Researcher: Which surface of this RidA family protein from Alphaproteobacteria does the binder cover?

The target is: MHRKIRPAELRTNPNYSHGIEVAPGNRFLAVAGQTGQRPDGSVPDGIAAQADLAWANVLTVLRETGMGPEHIVHYTSYIVSGVDTGPYDEARLRHLGAARPASTKIIVAGLARPELLCEVQAFAAAPVGTEEPVV

The starting minibinder, 83 residues long, is: SLMEKQFLAKVRVLVEEAFEEFKDKIPDAKALKAKVLDETQDGFAELEVEFEVWSPSLGEKLQDEMKKMIADIVDEHDRRVNN

Predicted starting complex, target first:
């Protein structure tokens, strides 16, 4: 478990930690931005379905290296302007479970494809030797 | 709702355990409230999983109720100690 940093001088936010400290002896994973795309490239209608799939895709990348949401250090949420953020936030919390990584949320004018409504990039870390993939 | 009452009953256990651990270590009431709040966050998140609290607005409401609970317990303690 990485150390959650919650300074008393900063406002407490239940949805994220102000920092996550990673000690020596951890392997690092950068998760490329995930969108609400299915393997065939199709995109479901609406932010609720896209957010659920984007987060599921993040978790899929984590699982390839023996990681879970508790190993996420920081994630950034990109949400297209005008989109209702409520269903995105609900999907995020559901996929994170009890994990509270550091977080940034940004409203953007658009994403790489016009039908995409959200994107999530993440960085994760786990102790060396924790379910490392066979190479 | 009944779910919220059951959730908050479990939160009270977390709060009381943290309060008992730190009440004699932290004399300043503001600092004690902050410490108890911080110490209960991991357990609160686990309760959110248990009760499937996936609405951020419901989570914030329940956090506010926990903060009130902490303030009540710590302020009562402070009045008793500083009688």
């Amino acid at each position: 478990m990485h150390r959650k940093i919650r300074p008393a001088e900063l406002r407490t936010n239940p949805n994220y930690s102000h920092g996550i400290e990673v000690a020596p002896g951890n392997r690092f994973l950068a998760v490329a931005g995930q969108t609400g795309q299915r393997p065939d490239g199709s995109v479901p209608d609406g932010i609720a379905a896209q957010a659920d799939l984007a987060w599921a895709n993040v978790l899929t990348v984590l699982r390839e290296t023996g990681m879970g949401p508790e190993h996420i250090v920081h994630y950034t949420s990109y949400i297209v302007s005008g989109v209702d953020t409520g269903p995105y936030d609900e999907a995020r919390l559901r996929h994170l479970g009890a994990a509270r990584p550091a977080s940034t949320k940004i409203i953007v004018a658009g994403l790489a494809r016009p039908e995409l409504l959200c994107e999530v990039q993440a960085f994760a870390a786990a102790p060396v030797g924790t379910e490392e993939p066979v190479v | 709702s009944l779910m919220e009452k059951q959730f908050l009953a479990k939160v009270r256990v977390l709060v009381e355990e943290a309060f008992e651990e730190f009440k004699d270590k932290i004399p300043d009431a503001k600092a004690l409230k902050a410490k108890v709040l911080d110490e209960t966050q991991d357990g609160f998140a686990e309760l959110e999983v248990e009760f499937e609290v996936w609405s951020p607005s419901l989570g914030e409401k329940l956090q506010d109720e926990m903060k009130k609970m902490i303030a009540d317990i710590v302020d009562e303690h402070d009045r008793r100690v500083n009688n």

Modeller: It covers a stretch near the target's N terminus, from Lys4 to Pro14, and a helix and loop running from Asp89 to Arg100. The binder meets them with its second and third helices and the loop between. Every structure and binding change here is computed, not measured.

Researcher: The first variant makes three binder mutations: W54Y, S55N and Q63Y.

Modeller: It scores below the starting design, our initial reference. Loop residue Trp54 lies against the target's Leu93 and Arg94, Ser55 grazes Glu90, and Gln63 in helix 3 meets Pro14. The variant has no reliable placement, so I cannot apportion the loss.

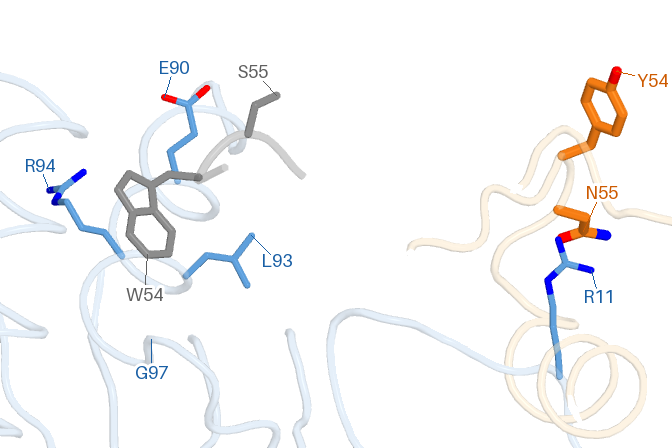
W54Y and S55N overlaid on the earlier pose near Glu90, Leu93 and Arg94, with old side chains gray, new ones orange and target residues blue. Here and below, any dashes link polar atoms that lie close in one sampled model; the text follows the consensus of the predictions, so the two can differ.

Researcher: What about Q41M, in helix 2?

Modeller: That brings a large predicted gain and becomes the reference. Gln41 rests against the target's Arg6; methionine keeps that contact and adds Thr12, which the binder's Leu37 gives up. A flexible, nonpolar chain probably suits arginine's hydrocarbon stem and threonine's methyl group. Elsewhere, the binder's Trp54 reaches Glu90, while its Asp64 forms a salt bridge with Arg11 and its Lys67 approaches that same positive charge.

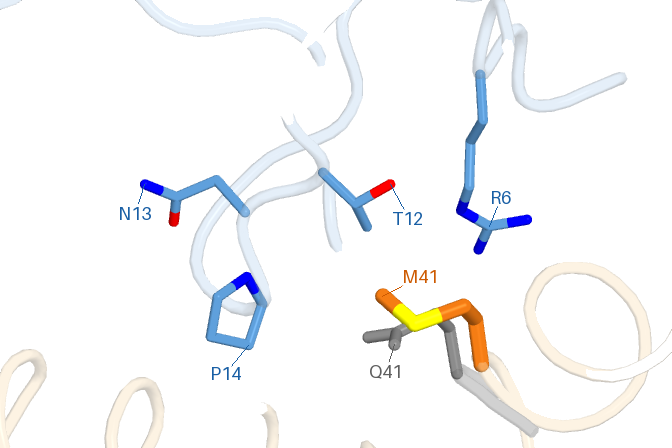
Q41M beside target Arg6, Thr12 and Pro14.

Researcher: And D38F, a turn earlier?

Modeller: It comes out far behind in the prediction. Asp38 pairs with the target's Arg6, and the variant cannot be placed with confidence. A bulky, uncharged ring may fit poorly beside that arginine.

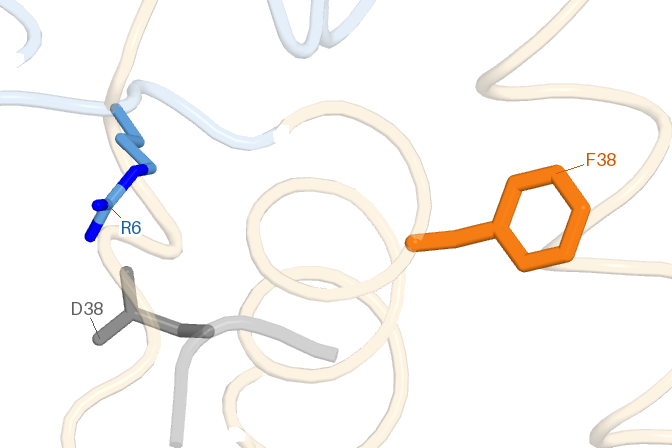
D38F overlaid on the earlier pose at target Arg6.

Researcher: Suppose we combine L37H, D42W and Q63V.

Modeller: They are predicted to impair binding greatly, leaving no dependable pose. In the reference, Leu37 skims the target's Thr12, Asp42 bridges Lys4 and Arg6, and Gln63 lies against Thr12 and Pro14. Losing two salt bridges is a plausible cause, but no mutation is isolated.

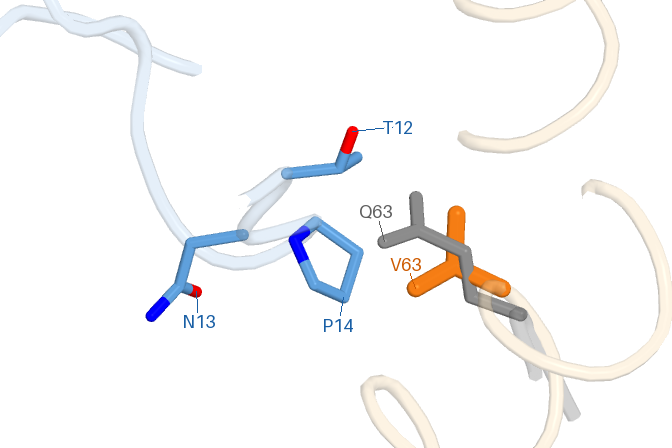
Q63V near target Thr12, Asn13 and Pro14.

Researcher: How do A45I, S57N and K67I fare?

Modeller: Together they score above the reference and replace it. Ile45 touches the target's Ala98 and Arg100, as alanine does, and position 57 has no steady contact either way. Ile67 removes a positive charge near Arg11, which may relieve repulsion, though the credit cannot be divided. The binder's Met41 also gains Pro14, and its Gln63 hydrogen-bonds to the Thr12 backbone.

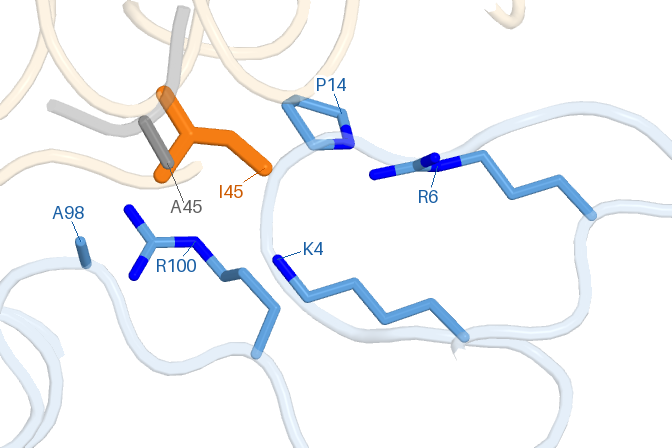
A45I near target Ala98 and Arg100.

Researcher: Next is E48L, in helix 2.

Modeller: It is predicted to improve binding, and is carried forward. Glu48 forms a salt bridge with the target's Arg100, whereas leucine only brushes Arg100 and Pro14. The contacts do not explain the gain, although an exposed salt bridge can be worth little because water competes for both charges.

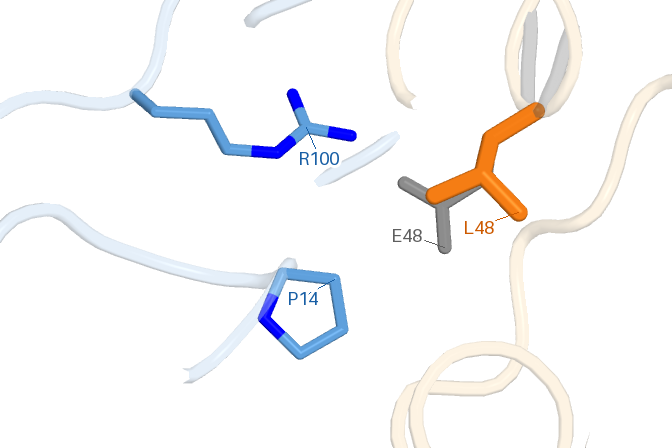
E48L with target Pro14 and Arg100.

Researcher: What happens with F44N, P56A and Q63Y?

Modeller: A large predicted loss, with no trustworthy pose. Phe44 and Gln63 both contact the target's Pro14, and Gln63 also holds Thr12. Pro56 sits against Asp89 and Leu93, its backbone hydrogen-bonded to Asn15. Any of the three mutations could contribute.

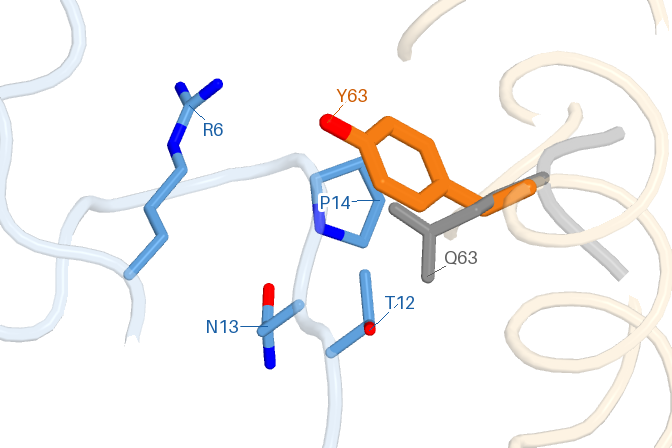
Q63Y near target Thr12, Asn13 and Pro14.

Researcher: And W54Y alone?

Modeller: It scores about level, so the reference stays. Tyrosine covers the target's Glu90, Leu93 and Arg94 just as tryptophan does, suggesting that either aromatic side chain serves on this helix.

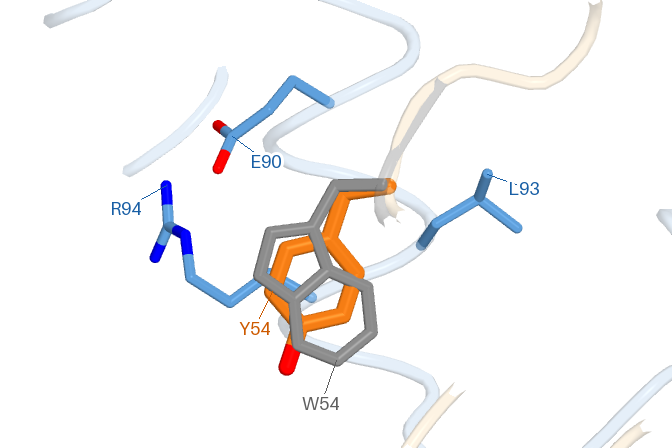
W54Y against target Glu90, Leu93 and Arg94.

Researcher: Does L48M change anything?

Modeller: The prediction is essentially unchanged. Methionine adds the target's Asn15 to leucine's light contacts with Pro14 and Arg100, but all remain glancing.

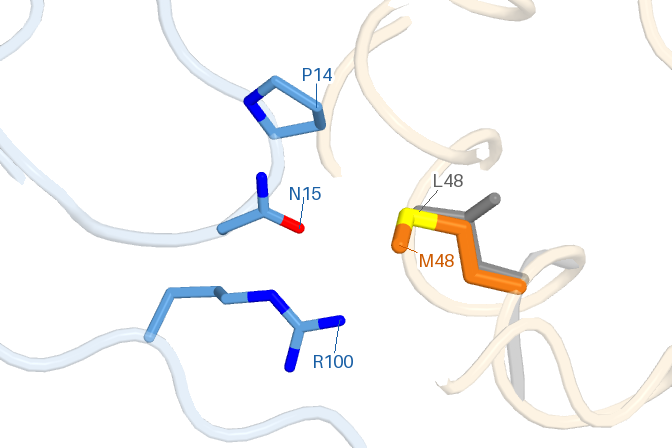
L48M near target Pro14, Asn15 and Arg100.

Researcher: What of E60Y, in helix 3?

Modeller: It falls behind in the prediction. Glu60 contacts the target's Pro14 and hydrogen-bonds to Asn15. Tyrosine keeps Pro14, reaches Arg11 and bonds to Asn13 instead. However, the binder's Phe44 loses Pro14 and its Pro56 loses the bond to Asn15, so the ring may win its contacts by unsettling others.

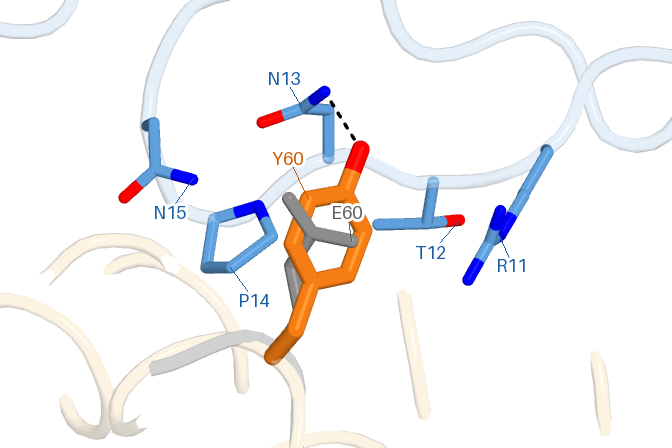
E60Y beside the target loop from Arg11 to Asn15.

Researcher: Now take D38E, E46F and E60V together.

Modeller: There is no clear predicted change. Glu38 loses aspartate's salt bridge to the target's Arg6, Phe46 firms up a faint contact with Ala98, and Val60 keeps Pro14 without bonding to Asn15. Effects may cancel, but the bridge from position 38 appears dispensable in this combination.

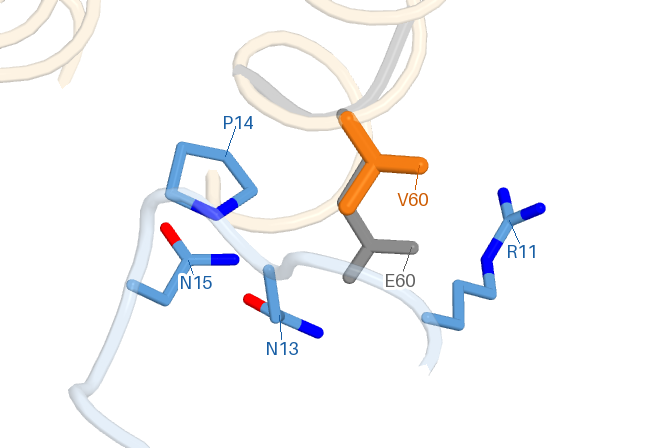
E60V near target Asn13, Pro14 and Asn15.

Researcher: And E60L by itself?

Modeller: It also scores level with the reference. Leucine keeps the target's Pro14 and gives up Asn15, so that hydrogen bond seems to matter little, and its loss is unlikely to explain the tyrosine result.

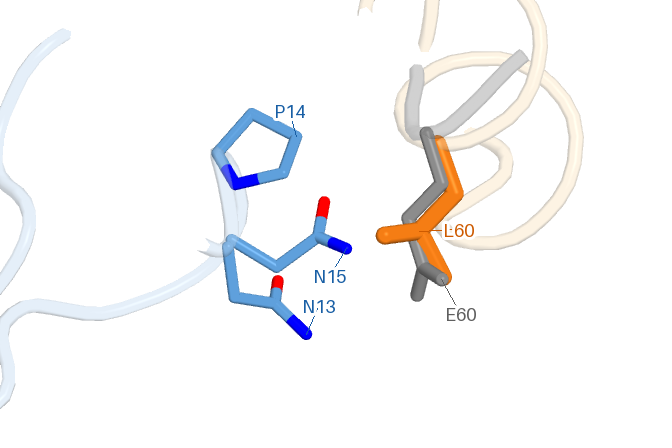
E60L with target Asn13, Pro14 and Asn15.

Researcher: What does F44L do, in helix 2?

Modeller: Predicted binding holds about steady. Leucine touches the target's Pro14 more lightly than phenylalanine, and the binder's Glu60 loses its bond to Asn15. A smaller hydrophobic side chain appears adequate.

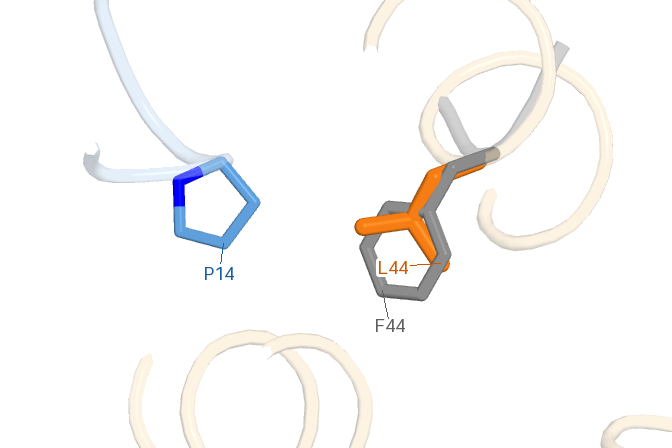
F44L beside target Pro14.

Researcher: How about M41Q, W54H and E60Q?

Modeller: That variant scores below the reference. Gln41 retains the target's Arg6 and Thr12 but loses Pro14. His54 keeps tryptophan's partners and adds a hydrogen bond to Glu90, while Gln60 leaves Pro14 and Asn15 for Arg11. The binder's Asp38 also loses Arg6, and its Gln63 fits less closely against Thr12. Undoing Q41M is a likely contributor, given its earlier effect alone.

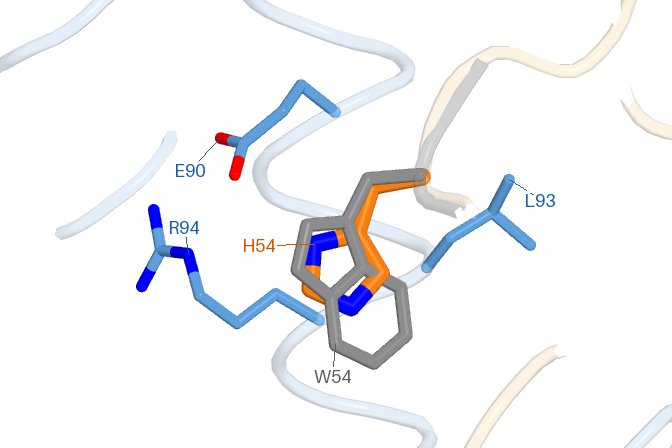
W54H against target Glu90, Leu93 and Arg94.

Researcher: Consider I45A, L48M, W54Y and S55D.

Modeller: This set comes out ahead in the prediction and becomes the reference. Ala45 and Tyr54 keep their predecessors' partners, Met48 adds a light touch on the target's Asn15, and Asp55 grazes Leu93 as serine does. The binder's Glu60 loses its bond to Asn15. L48M and W54Y are each neutral alone, which points to the other two or to the combination, but the contacts offer no explanation.

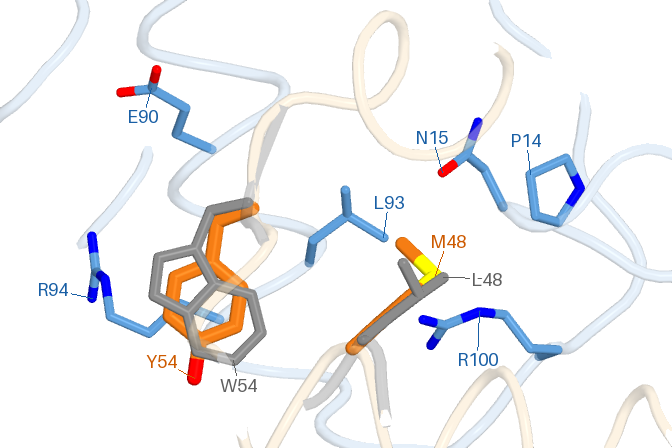
W54Y and L48M near target Pro14, Asn15, Leu93, Arg94 and Arg100.

Researcher: What follows from M41W, A45L and Y54K?

Modeller: A large predicted loss. Trp41 trades the target's Thr12 for Asn13, Leu45 trades Ala98 for Pro14, and Lys54 loses Leu93. The binder's Glu60 gains Asn13 and a salt bridge to Arg11, but its Asp42 loses the bridge to Arg6. Extra bulk may displace helix 2, though the lost aromatic ring could matter too.

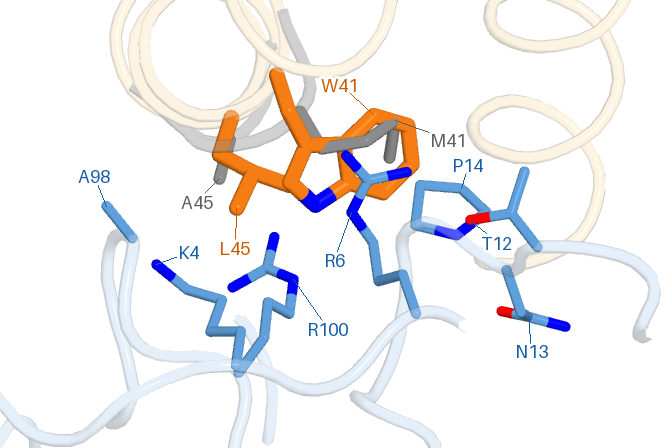
M41W and A45L near target Arg6, Thr12, Pro14, Ala98 and Arg100.

Researcher: And F44N on its own?

Modeller: It scores far below the reference, and its placement is uncertain. Phe44 rests on the target's Pro14. Since leucine is tolerated and asparagine is not, this position probably needs nonpolar surface, for that proline or for the binder's own fold. This mutation could also account for the earlier loss with P56A and Q63Y.

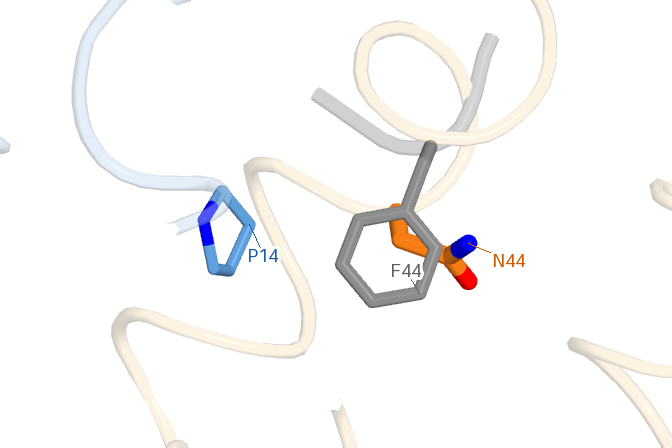
F44N next to target Pro14.

Researcher: What about A34I, earlier in helix 2?

Modeller: The prediction hardly moves, and the reference stays. Isoleucine settles against the target's Ala8, which alanine only skims, and the binder's Glu46 gains contact with Ala98. These seemingly peripheral contacts add little.

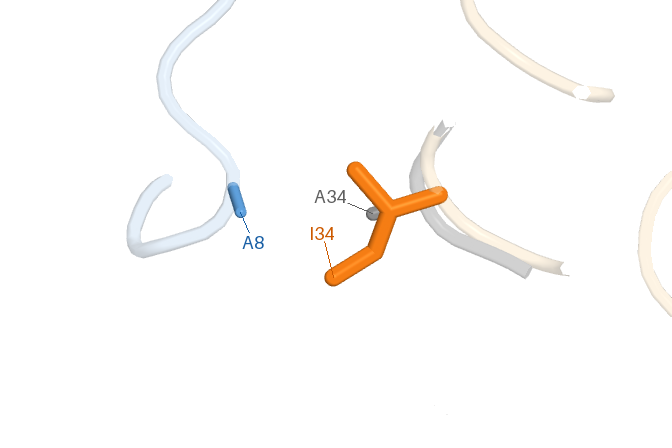
A34I beside target Ala8.

Researcher: And Y54D?

Modeller: It is predicted to impair binding. Aspartate forms a salt bridge with the target's Arg94, but loses tyrosine's contact with Leu93 and puts a negative charge beside Glu90. The bridge apparently cannot repay those costs.

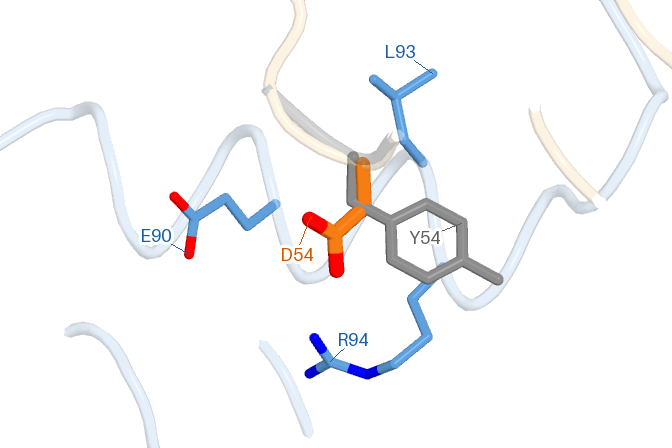
Y54D with target Glu90, Leu93 and Arg94.

Researcher: Which design is best overall?

Modeller: The one carrying Q41M, E48M, W54Y, S55D, S57N and K67I. It scores far above the start, with a confidently predicted interface.

Its sequence is: SLMEKQFLAKVRVLVEEAFEEFKDKIPDAKALKAKVLDETMDGFAELMVEFEVYDPNLGEKLQDEMIKMIADIVDEHDRRVNN

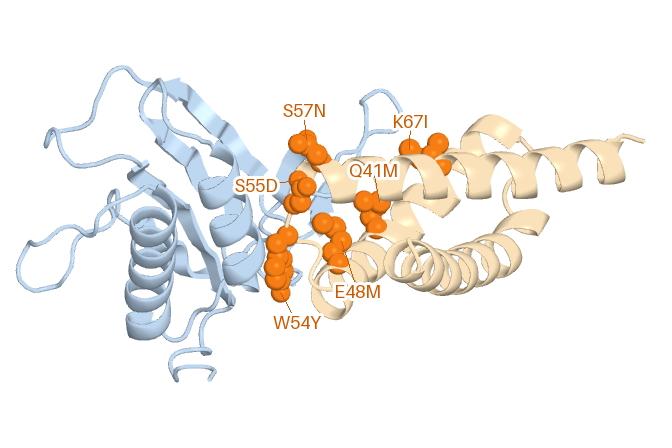
The final complex, with the target pale blue, the binder pale orange and side chains that differ from the start as orange spheres.

Researcher: So what does this target want from a binder?

Modeller: The predictions favor nonpolar side chains around the target's Pro14: methionine at binder position 41, also spanning Arg6 and Thr12, and phenylalanine or leucine at 44. They favor tyrosine or tryptophan at 54, over Glu90, Leu93 and Arg94, and leucine or methionine over glutamate at 48.

The best model also pairs the binder's Asp38 with Arg6, Asp42 with Lys4 and Arg6, and Asp64 with Arg11. Its Ala45 and Val49 cover Ala98, Pro56 meets Asn15 and Leu93, and Gln63 holds Thr12, though most of these are not tested singly.

The predictions argue against phenylalanine at 38, asparagine at 44, aspartate at 54 and tyrosine at 60, and more tentatively against a positive charge near Arg11. A new salt bridge or hydrogen bond is not favored when it costs existing nonpolar contact.